# A minibinder for a Frankia AfsR/SARP regulator

The target is a transcriptional regulator of the AfsR/SARP family from Frankia, and the sequence used here may represent one domain of it. The site is a largely helical surface where lysine and arginine side chains lie among nonpolar ones. All structures and binding effects described here are computed predictions, not measurements.

Target sequence: MADGYDFDRCRFDDLYRAGRTAAARRDAEAASRLLGQALREWRGPALADVKRGSLSAPHVMALEEARLHATELRIEADLALGRHHELVPELEDLISLHPMHDLHAQLMVAHSRSGHPKRAASVFRRLRSTLIDTMGIEPTFRTSNLMRAILAGSDLLLGDRWESSPQAFRQGTGRQLTRAR

Starting binder, 70 residues: MDEDEEAKINEFLLIIADPKVELSSEEEDAARALASDYGLDDLVDFDRLRAMSDDELFDVAREVVRRLEQ

Predicted starting complex, target first:
Amino acid sequence: MADGYDFDRCRFDDLYRAGRTAAARRDAEAASRLLGQALREWRGPALADVKRGSLSAPHVMALEEARLHATELRIEADLALGRHHELVPELEDLISLHPMHDLHAQLMVAHSRSGHPKRAASVFRRLRSTLIDTMGIEPTFRTSNLMRAILAGSDLLLGDRWESSPQAFRQGTGRQLTRAR
Amino acid sequence: MDEDEEAKINEFLLIIADPKVELSSEEEDAARALASDYGLDDLVDFDRLRAMSDDELFDVAREVVRRLEQ
Repeated sequence: MADGYDFDRCRFDDLYRAGRTAAARRDAEAASRLLGQALREWRGPALADVKRGSLSAPHVMALEEARLHATELRIEADLALGRHHELVPELEDLISLHPMHDLHAQLMVAHSRSGHPKRAASVFRRLRSTLIDTMGIEPTFRTSNLMRAILAGSDLLLGDRWESSPQAFRQGTGRQLTRAR
Repeated sequence: MDEDEEAKINEFLLIIADPKVELSSEEEDAARALASDYGLDDLVDFDRLRAMSDDELFDVAREVVRRLEQ
């Protein structure tokens, strides 16, 4: 009988690789499906099999980072597919559980596409306040530019990975700024 | 638009979208100068912006973007 955890990891790795390949060719539906399948191979979080604060924590943390990375990529694919309503509560949970992983941009996109750009702005303001208060830094240029796009009502809210989708093209392109005379 | 001017505009939008962040007098002066360059003097009053609700700040920031994109 195979060890279910080690066996699930091999299937996870294969499915994750296939999902990354689909993402590289901008096939959001295949990426979402394959990454979703990869994540379902897990019987639970890696920490469930090892005590929290374990002295063997480095390999457990590496497994959790891989799971989180696969989750991030699946979320990006699902955003490209227009599944923003379903993603809001999941993203809020993930940010609460893993504040070191910056999923705030994805939550901003999900809120804006759900018809709640003021909620997206609230996410940005909370992130900015936290970064300034704890680290003395501003948000990244990418995150700040996303806030600008939300203020403009722009439909092009995702990064370059998914911009070839027909939905992104139908929602328009960026506008040139005009300087006052 | 060059990348340096784009970055200045993005920084300005951050300021008006969340004016509760403390600014030095130099930062406020730079924001006012940028607002004057783009015809936004009527919107940049930091005492008023700091007193606004989040919804009001959002609406001001949207108007700024609308004017910049004309």

The starting binder meets the target mainly through its helices 1 and 4. Helix 1 touches the target's F124, R128, N145 and R148, while helix 4 lies against K118, A121, R125 and L151. The binder also reaches the target's tail, around L177 and T178. Each variant makes a single swap in the binder and is compared with the baseline, the best design up to that point.

## An outlying loop and the face of helix 4

The S24T swap is predicted to be harmless, though no improvement, and the baseline keeps serine. Neither side chain makes a steady contact with the target from this loop. The binder's M1 and L68 lose contacts with the target's tail, with no apparent cost.

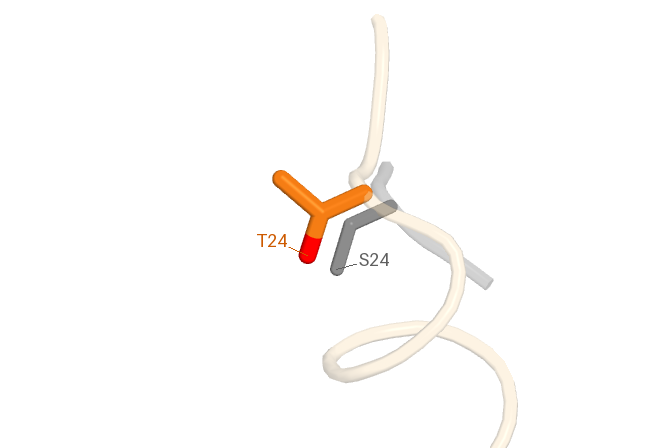
S24T, with no target residue near enough to draw; close-ups show the old side chain in gray, the new one in orange and target residues in blue. Dashes in these pictures mark polar contacts in a single prediction; a bond that most other predictions lack is treated as absent in the text.

With D59K, predicted binding is weaker. The aspartate on helix 4 forms a salt bridge with the target's K118, whereas lysine finds no steady partner. Reversing the charge probably costs both by removing an attraction and by bringing like charges together. D59 stays.

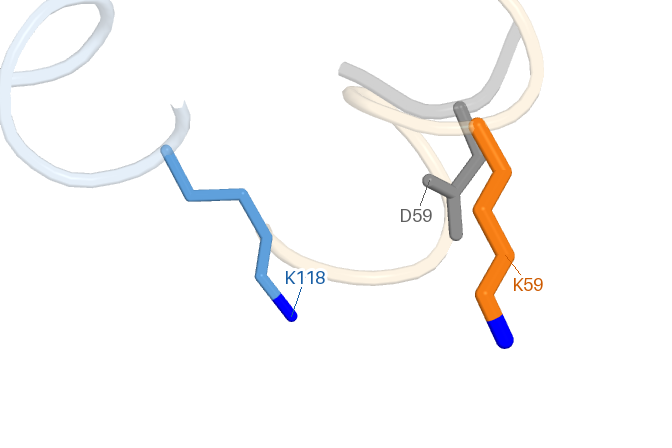
D59K beside the target's K118.

The D54Q variant is predicted to bind more weakly. Aspartate packs against the target's R125 and forms a salt bridge with it, while glutamine offers only a hydrogen bond. A neutral polar group seems a poor substitute for a negative charge here, and D54 is retained.

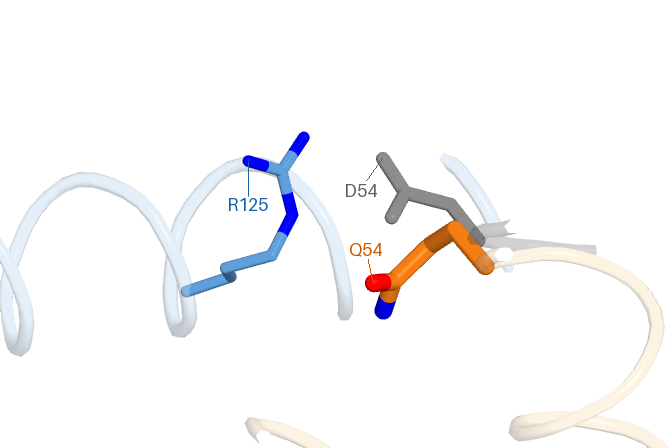
D54Q beside the target's R125.

F58M makes the binder far less likely to bind, by the model. The phenylalanine rests on the target's P117, K118, A121, I150 and L151; with methionine, the binder cannot be placed with confidence, so its contacts are unknown. Methionine is also hydrophobic, but its flexible chain presumably cannot replace a flat, rigid ring. The swap is dropped.

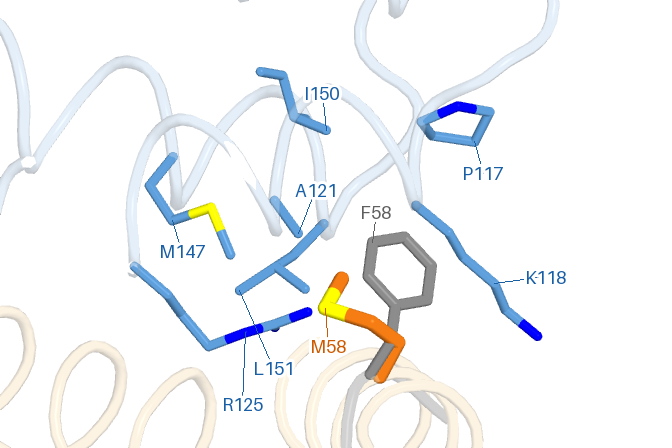
F58M laid onto the earlier design's pose, with target residues including P117, K118, A121 and L151.

## The end of helix 1 and its adjoining loop

A17T is predicted to be helpful and becomes the baseline. Alanine only grazes the target's R125 and M147, and threonine lightly touches F124, R125 and L151. Elsewhere, the binder's N10 gains packing on S144 and its L14 on R128, while M1 leaves L177. The larger side chain may help seat helix 1, although its own contacts are too faint to settle the reason.

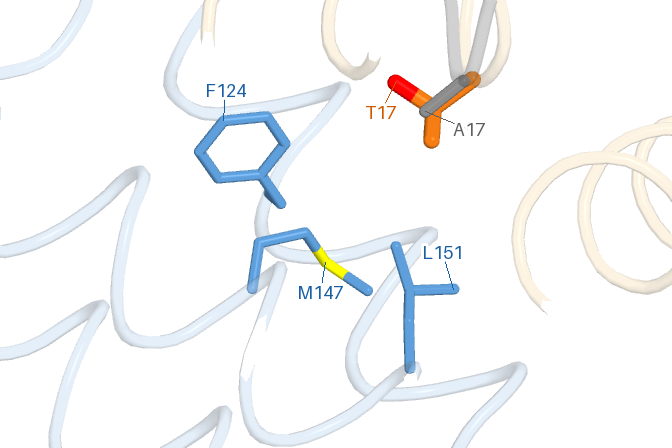
A17T among the target's F124, M147 and L151.

Predicted binding is weaker after D18N, so aspartate remains. D18 packs on the target's R125, but asparagine merely brushes R125, R128 and S129. The binder's N10 also loses its packing on S144, as does V21 on R128. Since the two side chains are almost the same size, the likely cause is the loss of negative charge near the target's arginines.

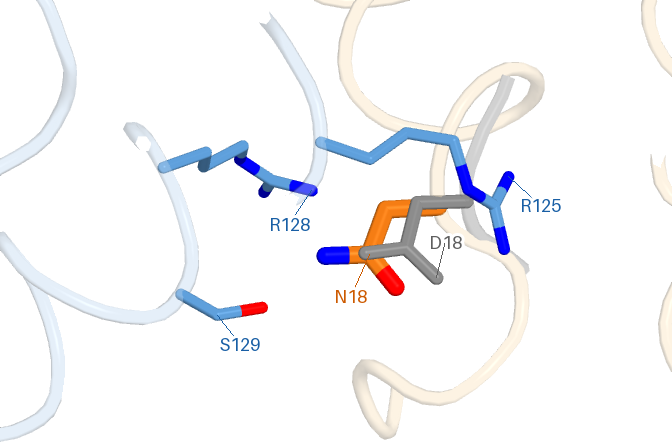
D18N near the target's R125, R128 and S129.

## Along helix 4

E69N leaves predicted binding about the same and is not carried forward. Glutamate makes only glancing contact with the target's A152 and L177, and asparagine is similarly loose against R148 and A152. In this baseline, the position appears to contribute little.

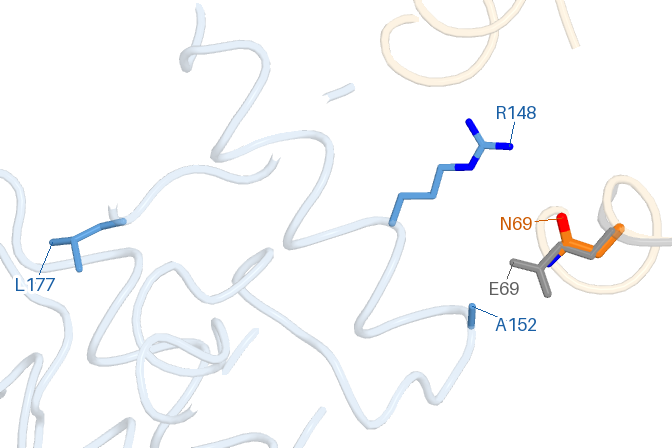
E69N near the target's R148, A152 and L177.

The F58Q swap is predicted to be very harmful. Phenylalanine covers the target's P117, K118, A121 and L151, while the glutamine variant has no reliable placement. A polar amide is a poor match for a largely nonpolar patch, and like methionine it lacks the ring's shape. F58 stays.

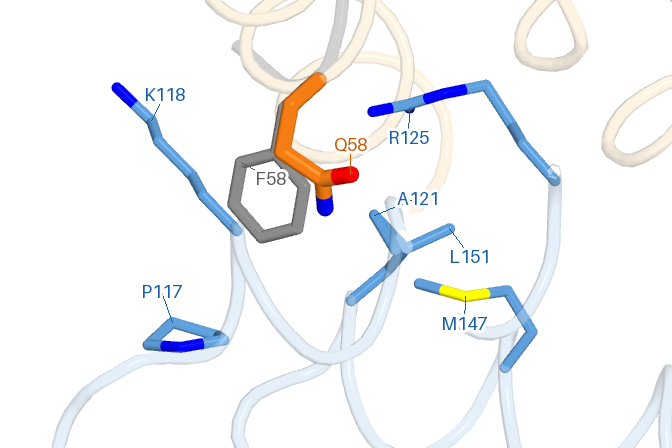
F58Q overlaid on the earlier design's pose, with target residues including P117, K118, A121 and L151.

With L68I, the binder is predicted to bind more tightly, and this variant becomes the baseline. Leucine packs on the target's L177 and makes a backbone hydrogen bond with T178; isoleucine gives up both and only skims R148. Meanwhile, the binder's E69 gains a salt bridge with R148, and its L14 gains packing on E138. The benefit may therefore be indirect, with the end of helix 4 engaging the target's helical surface instead of its tail.

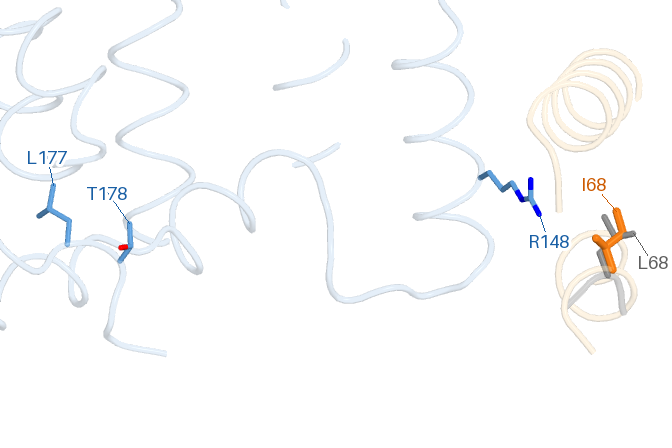
L68I with the target's R148, L177 and T178.

## Where helices 1 and 4 meet the target

Predicted binding is much weaker with L14Y. Leucine packs on the target's F124, R128, E138 and P139, and its backbone forms a hydrogen bond with R128. Tyrosine keeps the packing except at P139 and reaches S144 with a hydrogen bond, but the backbone bond disappears and the binder shifts. The binder's V21 and D55 lose their packing on R128 and K118, respectively. The ring is probably too bulky for the original fit, and leucine is kept.

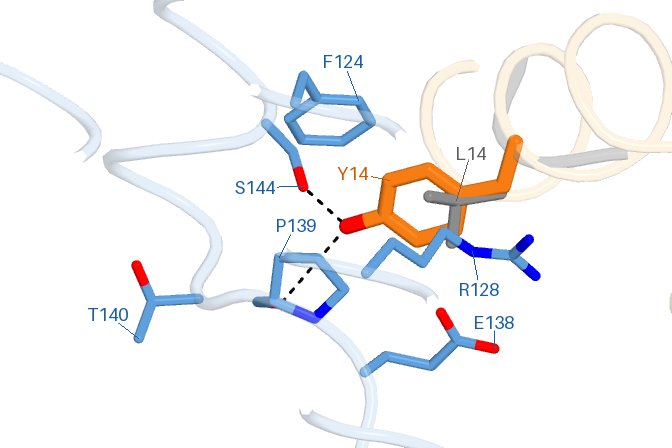
L14Y with the old binder laid onto the new pose, near target residues including F124, R128, E138 and S144.

The F58W variant is much less likely to bind, by the model, and is set aside. Tryptophan packs on the same target residues as phenylalanine: P117, K118, A121 and L151. Around it, the binder's D59 loses its salt bridge with K118 as D55 trades packing for one, L13 leaves L151, and D18 and V21 gain contacts with R128 and I132. These mixed changes do not readily explain so large an effect. Taken with methionine and glutamine, the result suggests that the patch needs phenylalanine's particular size and shape.

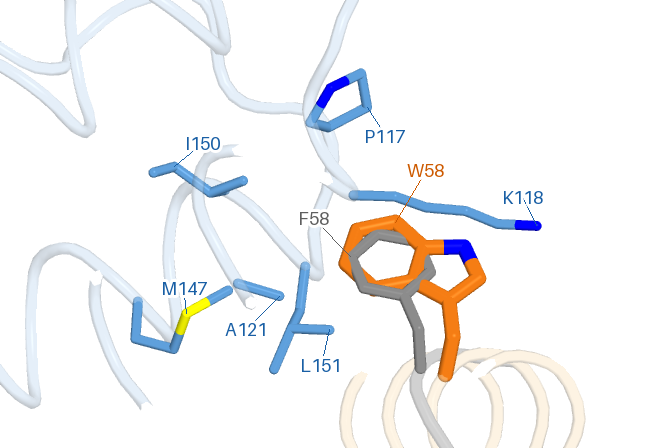
F58W against target residues including P117, K118, A121 and L151.

N10E is predicted to be harmful, and asparagine stays. N10 packs on the target's S144 and forms a hydrogen bond with N145; glutamate packs on F141 and S144 but lacks that bond. The binder's E6, I9 and L13 also lose packing, although V21 gains some on I132. A longer side chain that cannot donate a hydrogen bond may unsettle this stretch of helix 1, even on a site rich in positive charge.

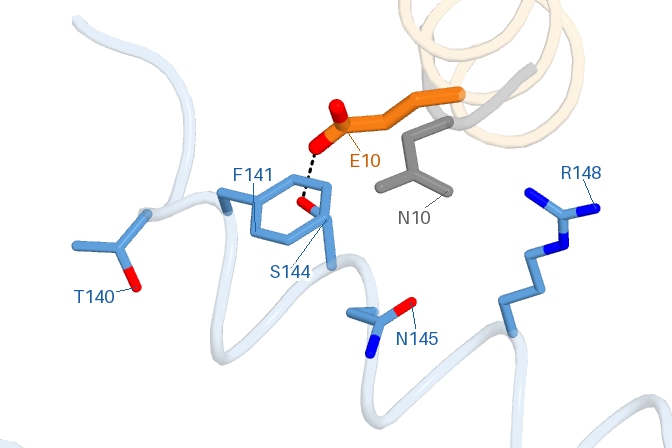
N10E among target residues including F141, S144, N145 and R148.

## The length of helix 1

T17L strengthens predicted binding and is adopted as the baseline. Where threonine makes only faint contact with the target's F124 and R125, leucine packs on F124 and M147. The progression from alanine through threonine to leucine suggests a nonpolar space that the smaller side chains leave partly empty.

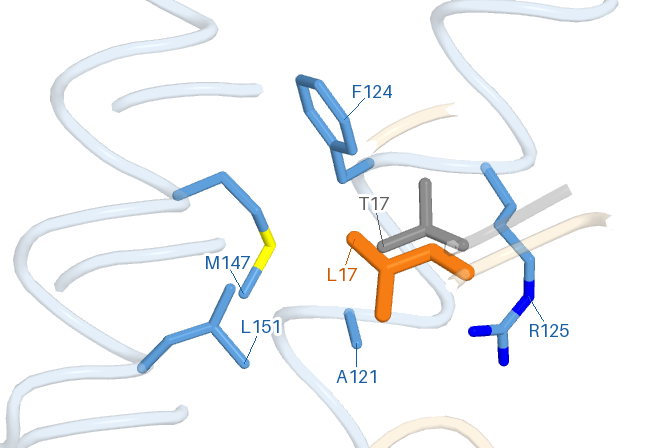
T17L among target residues including F124, R125 and M147.

By the model, L13I is about as likely to bind as the baseline, which keeps leucine. L13 packs on the target's R148 and L151, while isoleucine retains only R148. The binder's L17 gains a backbone hydrogen bond with R125, which may offset the loss.

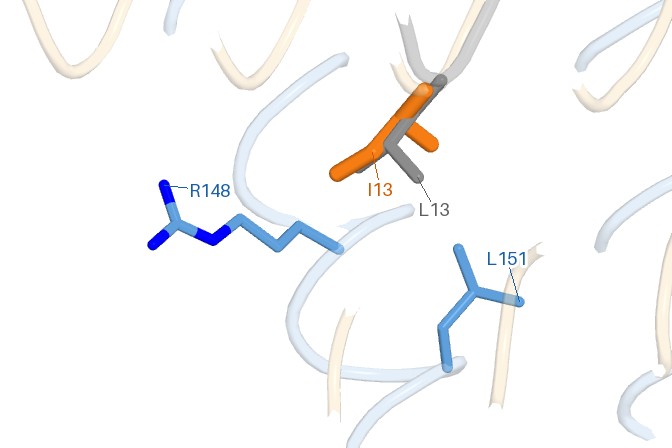
L13I beside the target's R148 and L151.

The E3L swap is predicted to be neutral and is not kept. Glutamate has no steady contact with the target, whereas leucine packs on F141. An added hydrophobic contact at this edge of the interface seems to bring little, perhaps because it remains exposed to water.

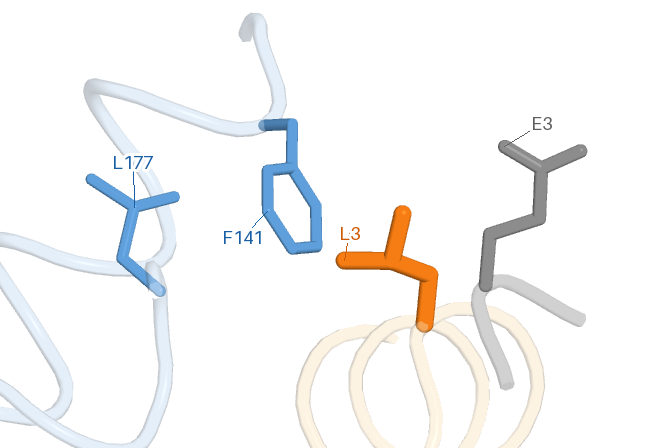
E3L near the target's F141 and L177.

Predicted binding is essentially unchanged by E6D, and glutamate remains. Both acids pack on the target's F141 and form a salt bridge with R148. The shorter side chain still reaches its partner, so the position appears tolerant of length when the charge is preserved.

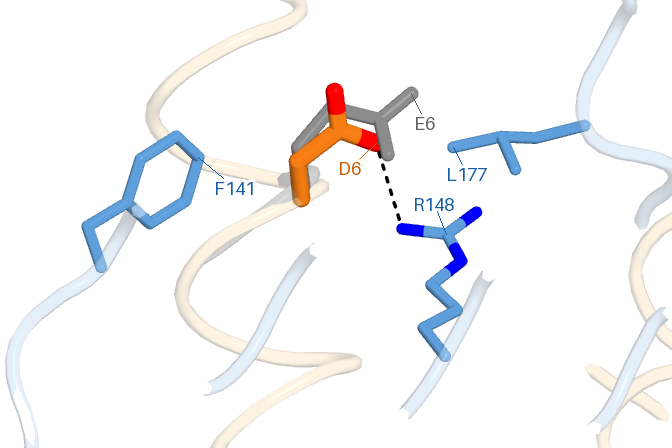
E6D with the old binder laid onto the new pose, near the target's F141, R148 and L177.

## The rim of the interface

D2S is predicted to be harmless, with no gain, so the baseline is unchanged. Neither aspartate nor serine holds a steady contact with the target. Unlike the charges lost at positions 18, 54 and 59, this one has no target partner, which probably makes it dispensable.

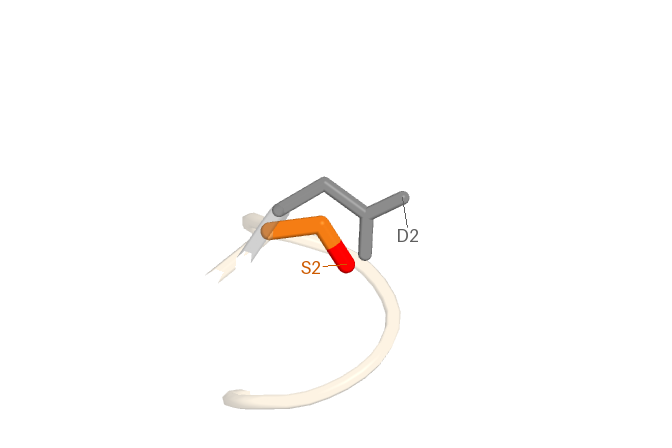
D2S with the old binder laid onto the new pose and no target residue close enough to draw.

R62E has no appreciable effect on predicted binding, and arginine is retained. Both residues pack on the target's L151. Tolerance of a full charge reversal suggests that the contact relies on the nonpolar stem that the two side chains share.

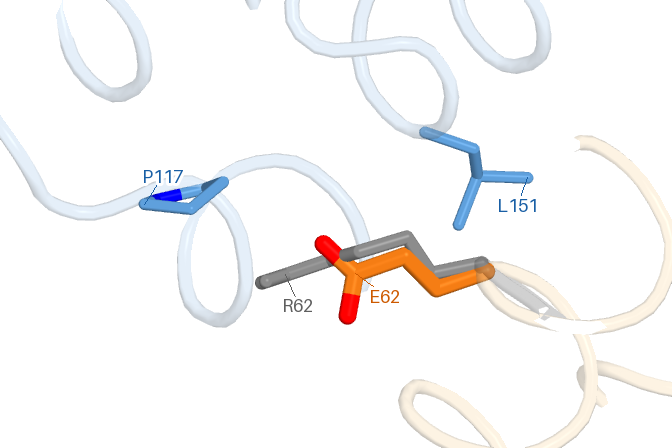
R62E near the target's P117 and L151.

## What this target wants from a binder

The best design is the T17L variant, which differs from the start by A17L and L68I. It is predicted to bind much more tightly than the starting binder, and its interface is modelled with confidence.

Final sequence: MDEDEEAKINEFLLIILDPKVELSSEEEDAARALASDYGLDDLVDFDRLRAMSDDELFDVAREVVRRIEQ

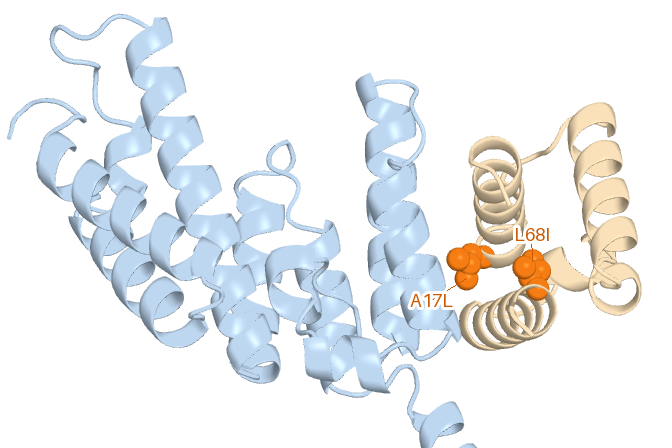
The final complex, with the target in pale blue, the binder in pale orange and side chains that differ from the start as orange spheres.

The predictions favor a closely fitted hydrophobic core. Binder position 58 needs phenylalanine against the target's P117, K118, A121 and L151, with methionine, glutamine and tryptophan all faring far worse. Leucine suits position 17, against the target's F124 and M147, and position 14, against F124 and R128. Position 13 accepts leucine or isoleucine. Isoleucine is preferred at 68, probably for its effect on other contacts, since the final interface does without the target's tail.

Around that core, the predictions favor acids facing the target's basic residues: D18 and D54 at R125, D59 at K118, and either acid at position 6 beside R148. The binder's E69 also pairs with R148, though it is untested since that bridge formed. Position 10 is better served by asparagine, with its hydrogen bond to the target's N145, than by glutamate.

The changes to avoid, by the model, are neutralizing D18 or D54, reversing the charge of D59, replacing F58, and putting a bulky ring at 14. The swaps tried at binder positions 2, 3, 24 and 62 make little predicted difference, which suggests more freedom there.